# A helical minibinder against an actinomycete Prevent-host-death family protein

The binder covered a largely hydrophobic, helical surface of its target, a Prevent-host-death family protein from Actinomycetes, with charged side chains along the edges.

Target sequence: MALAADFPYRTRRSSDLSKHSAEVFAEAENHTIMITRRDGEPLVLMSRREADGRARLLDFAAHLITATIDSDGTFAERLTKAFPWMLALSPADREACAQDLLDAARASFSTEQPHLVLSELTSWKETATAVATGLGNADLQWLDDDETVERP

Starting binder, 63 residues: MDILEEIKKEILSLFLKQLKNPYQVDEILDFYEKVAKLTEDEDFLKWLKKEIEKIIKEIEEKQ

The predicted pose of the binder on its target:
């Protein structure tokens, strides 16, 4: 690791973890922090939210690029294979979802802002879940104990 | 296909712009491993591995 001179993260010494722990942890909630050590490799401290976001972006990028090289079906059909929850959407909404995710991914990659595509992915997944549970599953979840509910 | 090439360039550019991130090499290798689990397209995987090697070489040359 020979990139310390231009490191974009905020920098703290390991002694700051004991002497200024509250300040370091507060900074780490909103920034990735490099912890320098006298006798070891620098370490990185980041929030769980940031670490999870990076992992989710990598997973999405792998599925996206795989969908673009697959030759079976339309792009929306290939993306649905990667994200099966899209099957709850209508065919028109699958097409809209695929286009929105592609556009958001391109924005995320070019601006280095992973939240753009992750927000869109979350929003569409919530839409698909709402369709599956609110419109289609309410009757399938019929309350057998309540079938005798008063009908005049 | 121009859209496929644009996506490839944007993903690789993301990793290149993280040259100042000490975990960039690990993230690039993790990305390769994820793609290798999702496709059996050997020609694409060879191409991707070659591009990753170029990125790692550029990181080393900037130091």
């Amino acid at each position: 690791m020979a990139l310390a001179a231009d490191f974009p993260y905020r920098t703290r010494r390991s002694s700051d973890l004991s002497k200024h722990s509250a300040e370091v942890f507060a900074e780490a909630e909103n920034h990735t922090i490099m912890i320098t050590r006298r006798d070891g490799e620098p370490l990185v401290l980041m929030s769980r939210r940031e670490a999870d976001g990076r992992a989710r972006l990598l997973d999405f990028a792998a599925h996206l690029i795989t969908a673009t090289i697959d030759s079976d079906g339309t792009f929306a059909e290939r993306l649905t294979k990667a994200f099966p929850w899209m099957l709850a959407l209508s065919p028109a909404d699958r097409e809209a979802c695929a286009q929105d995710l592609l556009d958001a991914a391109r924005a995320s990659f070019s601006t280095e802002q992973p939240h753009l595509v992750l927000s869109e992915l979350t929003s569409w997944k919530e839409t698909a879940t709402a369709v599956a549970t609110g419109l289609g599953n309410a009757d399938l979840q019929w309350l057998d104990d309540d079938e005798t509910v008063e009908r005049p | 296909m121009d859209i496929l090439e644009e996506i490839k360039k944007e993903i690789l550019s993301l990793f290149l712009k993280q040259l100042k991130n000490p975990y960039q090499v690990d993230e690039i290798l993790d990305f390769y491993e994820k793609v290798a689990k999702l496709t059996e397209d050997e020609d694409f995987l060879k191409w991707l591995k070659k591009e990753i090697e170029k990125i790692i070489k550029e990181i080393e040359e900037k130091q």

The first of the binder's three helices lay across target L64, I65, T68, L102 and F109. The second followed target L58, A62 and T66, and the third touched I65 and I69. Binder E6, E10 and E27 paired with target arginines.

All structures were computed, and every outcome reflects the scoring of a modelled interface rather than a measurement. Each variant was built on the template, the best design up to that point, and compared with it. Mutations always refer to the binder.

## V35D+Q63F

V35D+Q63F scored far below the template, with no reliable pose predicted. Binder V35 had rested on target A62, while Q63 had no stable contact. Burying a carboxylate against an alanine was the likelier problem, although the mutations were not separated.

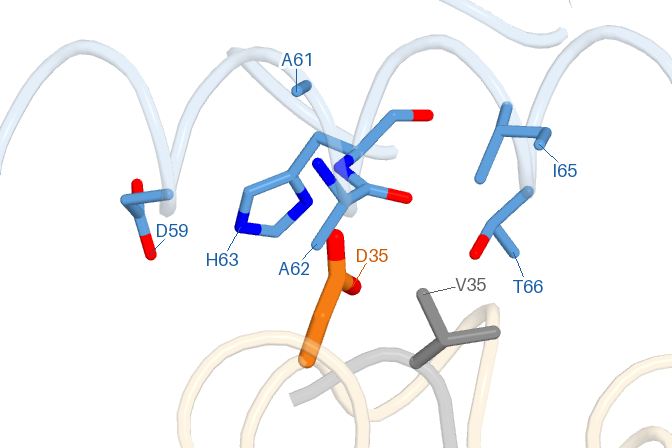
V35D on the earlier design's pose near target A62, H63 and T66, with the old side chain gray, the new one orange and target residues blue. The close-ups each come from a single predicted structure, whose polar contacts are dashed; the text follows the consensus of the predictions, so the two can differ.

## L14M+Y23M

L14M+Y23M ranked higher and became the template. The pose shifted, and binder residue 14 kept target F109 while exchanging E112 for L57, a more natural neighbor for a hydrophobic side chain. Y23 had lain against target V44, whereas M23 only grazed R54. Neither methionine could be credited alone.

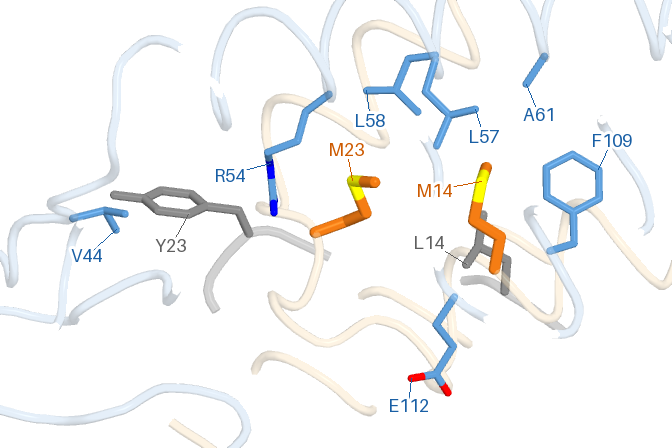
L14M and Y23M with target V44, R54, L57, F109 and E112.

## P22V+T39D

P22V+T39D was far inferior by the score and could not be placed with confidence. Binder P22 had contacted target Y9, and T39 had met I69. Aspartate probably suited that isoleucine poorly, though losing the proline may also have mattered.

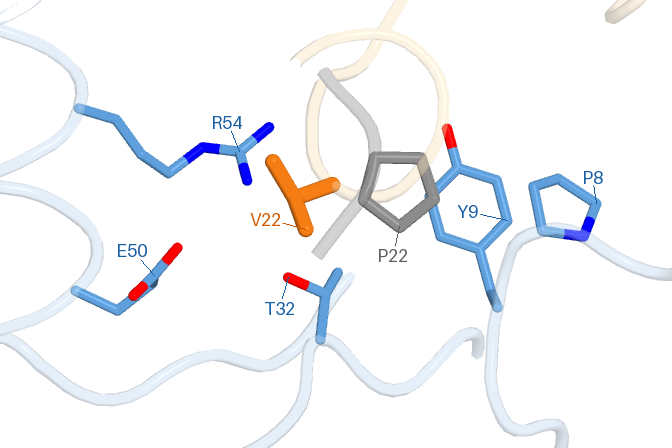
P22V on the earlier design's pose, near target P8, Y9 and R54.

## M14L+F15L+L19I+P22I

M14L+F15L+L19I+P22I ranked lower than the template. In a shifted pose, binder L14 traded target L57 for S110, and L15 moved from L58 to A61, I65 and F109. I22 made backbone hydrogen bonds to target Y9 and R54, while I19 stayed off the interface. Losing the binder E6 salt bridge to R106 and the I7 contact with L64 may have contributed, but contacts were also gained elsewhere.

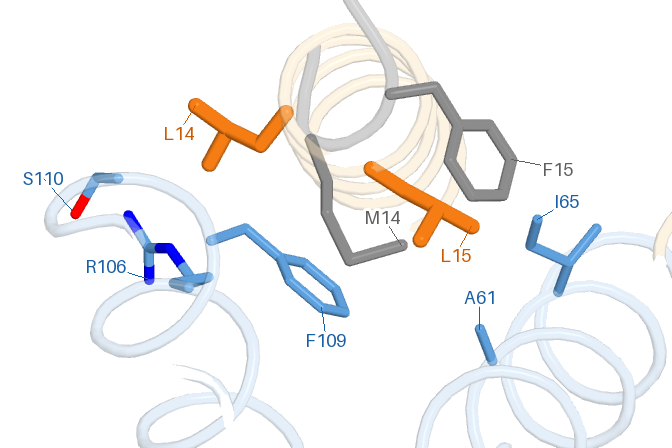
M14L and F15L with target A61, I65, F109 and S110, the old binder laid onto the new pose.

## P22H+D30L

P22H+D30L scored above the template and replaced it. Where proline had leaned on target Y9, binder H22 formed backbone hydrogen bonds to Y9 and R54. The pose moved again, bringing binder I7 and I11 against target R106, while residue 30 still had no stable partner. I22 had made the same backbone bonds, and the E6 salt bridge was lost here too, so neither feature alone explained the ranking.

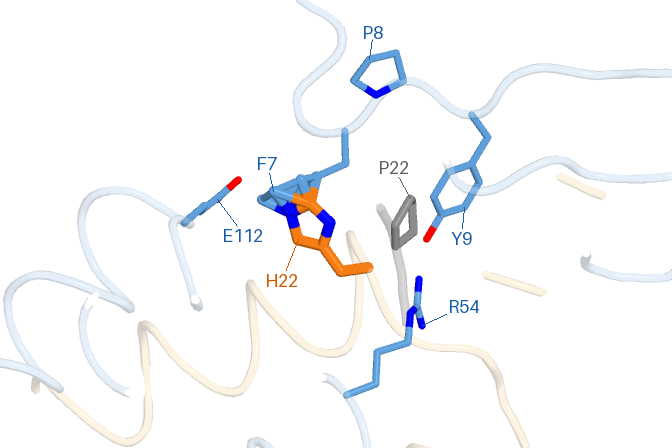
P22H with target F7, Y9, R54 and E112.

## L4M+K8A+I11L+Q24T

L4M+K8A+I11L+Q24T was superior by the score and was carried forward. Binder L11 kept the isoleucine's contacts with target L64, R106 and F109 and added L102 and A105. M4 settled on target T68 and F75, where leucine had only brushed T68 and R78. A8 retained T68 but gave up I69, and T24 left V44 to graze R54. Fuller hydrophobic packing at binder positions 4 and 11 was a plausible cause.

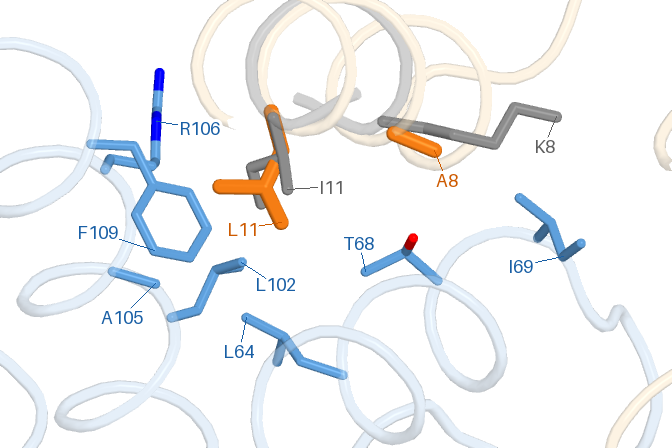
I11L and K8A with target L64, T68, L102, A105 and F109.

## N21D+F31Y+K62D+Q63N

N21D+F31Y+K62D+Q63N scored below the template. Binder N21 had hydrogen-bonded to target E112, and aspartate put a like charge there, which was probably repulsive. Y31 kept target A61 and A62 and added L58, but binder F15 lost I65. Binder positions 62 and 63 remained clear of the target.

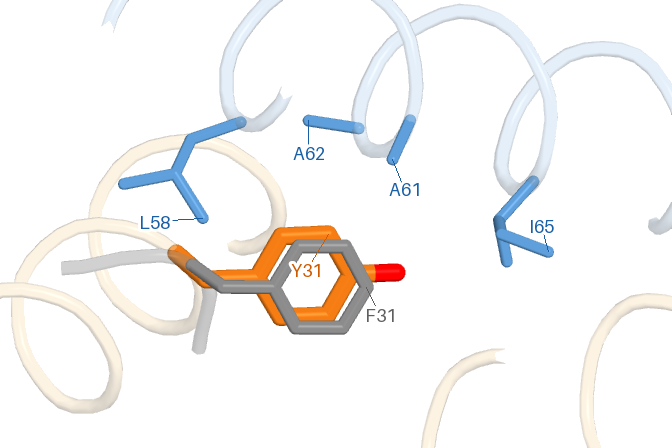
F31Y with target L58, A61, A62 and I65.

## N21R+K34F

N21R+K34F also ranked lower. Binder R21 formed a salt bridge with target E112, but K17 lost its own, so the pairing merely changed hands. F34 added packing against target L58 while giving up the lysine's salt bridge to D59. The extra nonpolar contact apparently did not repay that loss.

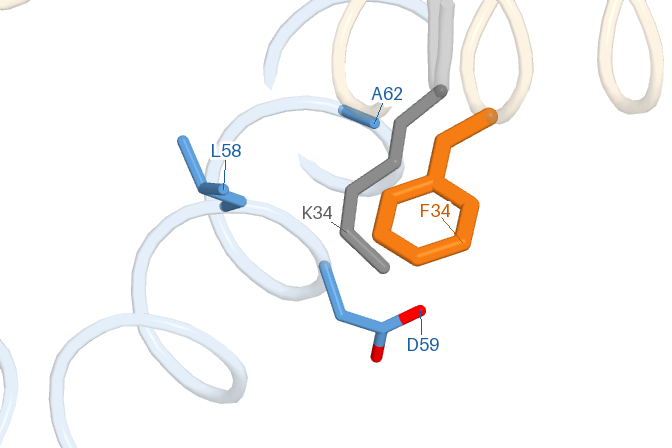
K34F with target L58, D59 and A62.

## I3F+I28A

I3F+I28A scored about level with the template, which was retained. Neither binder position held a stable target contact before or after, consistent with the lack of effect. Binder L30 picked up target L58 without evident benefit.

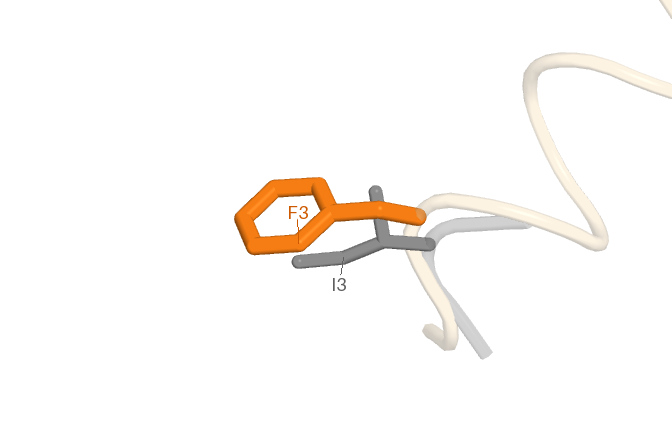
I3F, with no target residue close enough to be drawn.

## L19I+V35K

L19I+V35K ranked far lower, and the prediction gave no trustworthy pose. Binder L19 had only skimmed target L58, whereas V35 sat against A62. Lysine, like aspartate earlier, probably brought charge into a close nonpolar contact.

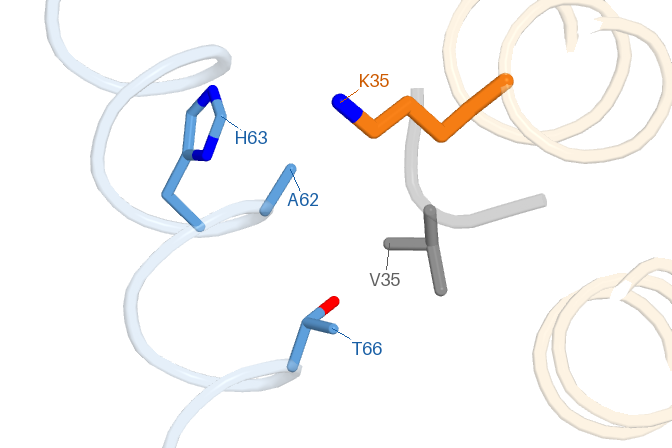
V35K on the earlier design's pose, near target A62, H63 and T66.

## H22E+T39S

H22E+T39S was inferior by the score. In the current template, binder H22 both packed against and hydrogen-bonded to target E112. Glutamate preserved the backbone bond to R54 but set a negative charge beside E112, a likely penalty, and binder K17 lost its salt bridge. S39, lacking threonine's methyl group, let go of target I69 and only brushed T66.

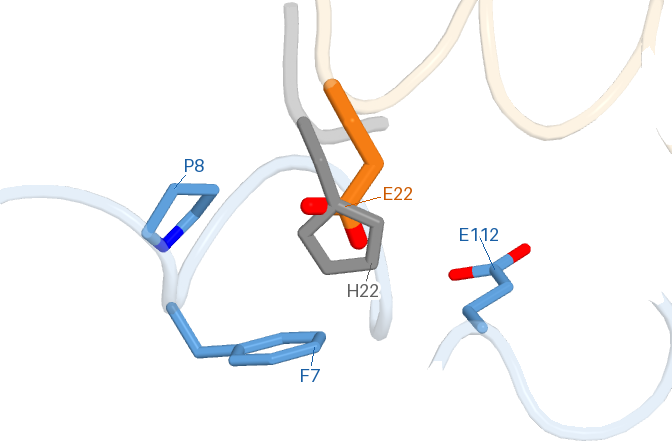
H22E with target F7, P8 and E112.

## A8G+L12Y+F31M+V35I

A8G+L12Y+F31M+V35I scored far below the template and had no dependable pose. All the original side chains had touched the same target helix: binder A8 at T68, L12 at I65, F31 at A61 and A62, and V35 at A62. Glycine could have loosened the binder's first helix, or tyrosine and isoleucine could have crowded the interface.

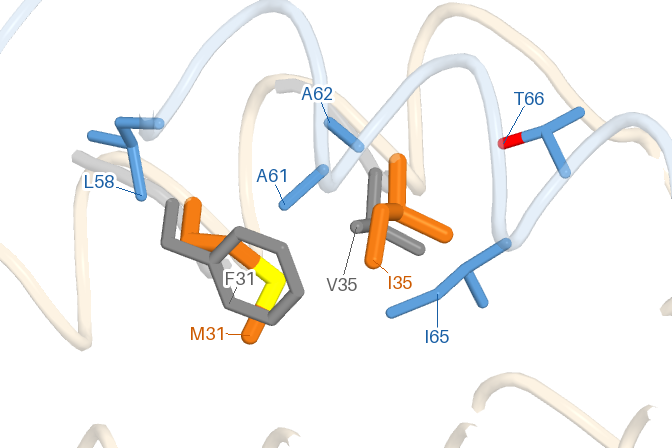
F31M and V35I with target L58, A61, A62 and I65.

## M4T+F15M

M4T+F15M ranked about equal, so the template stayed. Binder M15 lost target L57 but kept A61, I65 and F109, suggesting that an aromatic ring was not essential. T4 gave up target T68 and F75. Binder M1, however, took over F75 through packing and a backbone hydrogen bond, and may have compensated.

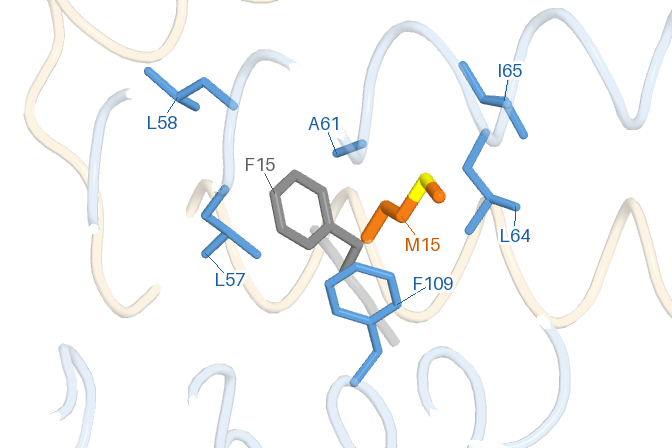
F15M with target L57, A61, I65 and F109.

## L11V+L19M+H22N+V35F

L11V+L19M+H22N+V35F was far inferior by the score, with the binder's placement left uncertain. Valine probably underfilled the site that binder L11 had occupied between target L64 and F109, and F35 may have been too bulky opposite A62. The H22 contacts with target E112 and the faint L19 contact with L58 were also at stake.

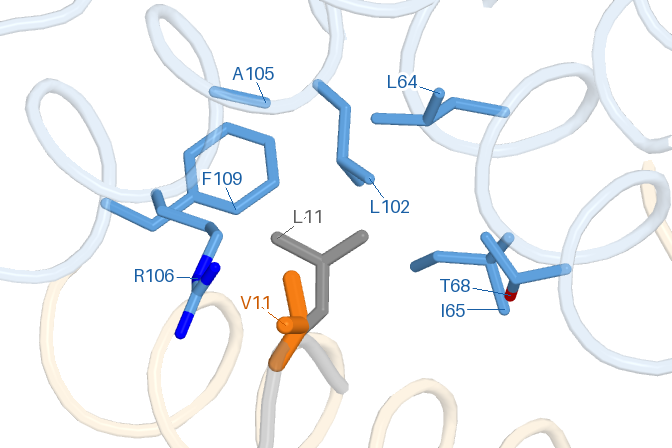
L11V on the earlier design's pose, near target L64, L102, A105 and F109.

## T24W+E27Y+K34Y+V35L

T24W+E27Y+K34Y+V35L ranked far lower. Binder W24 and Y27 lay against target R54, Y34 added L58, and L35 still met A62. Yet the salt bridges from binder E27 to R54, K34 to D59 and K17 to E112 all disappeared, along with the H22 backbone bond to R54. Aromatic packing seemed a poor substitute for these polar pairings.

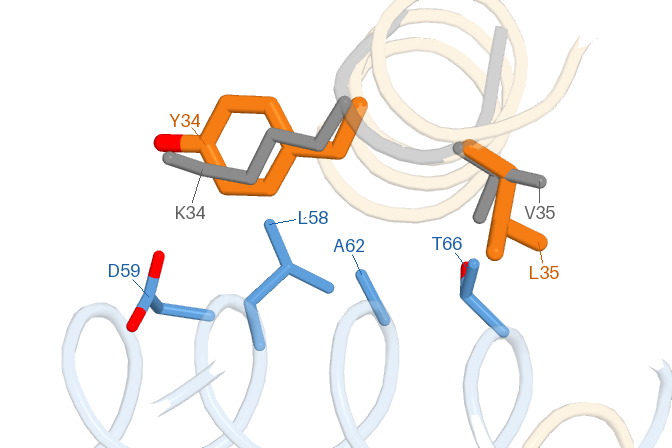
K34Y and V35L with target L58, D59, A62 and T66.

## M4Y+I7G+F15Y+L38N

M4Y+I7G+F15Y+L38N scored far below the template. Binder Y4 lost target F75, G7 lost L102, Y15 lost L57 and I65, and N38 lost A62 and H63. The K17 salt bridge went as well. Thinner hydrophobic packing along both binder helices was the likely cause.

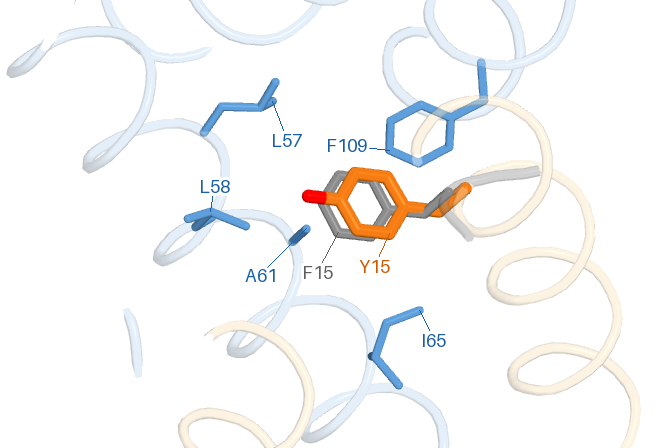
F15Y with target L57, A61, I65 and F109.

## The final design

The best design combined L14M+Y23M, P22H+D30L and L4M+K8A+I11L+Q24T. It ranked far higher than the start, and its interface was predicted with confidence.

Final binder: MDIMEEIAKELLSMFLKQLKNHMTVDEILLFYEKVAKLTEDEDFLKWLKKEIEKIIKEIEEKQ

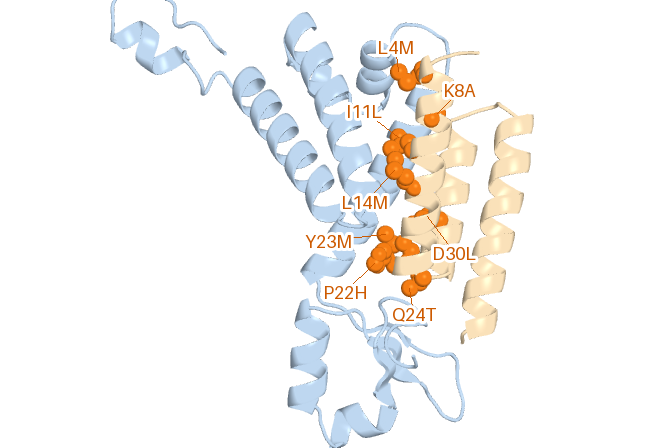
The final complex, with the target pale blue, the binder pale orange and side chains that differ from the start as orange spheres.

## What the target wants from a binder

Mutations always came in groups, so preferences at single positions remained inferences. The predictions favored a hydrophobic first helix, with binder L11 among target L64, L102, A105 and F109, supported by I7, L12 and M14. Phenylalanine or methionine served at position 15, and either M4 or M1 could cover target F75. Further along, they favored binder F31, V35 and L38 around target A62, with T39 and F44 on I69. Every variant that replaced V35 with a charged or larger residue ranked far lower.

At the edges, the predictions favored complementary polar groups: binder E27 for target R54, K34 for D59, and K17, N21 and H22 around E112. They argued against acids at binder positions 21 and 22, trading salt bridges for aromatic bulk, and shortening the central hydrophobic side chains.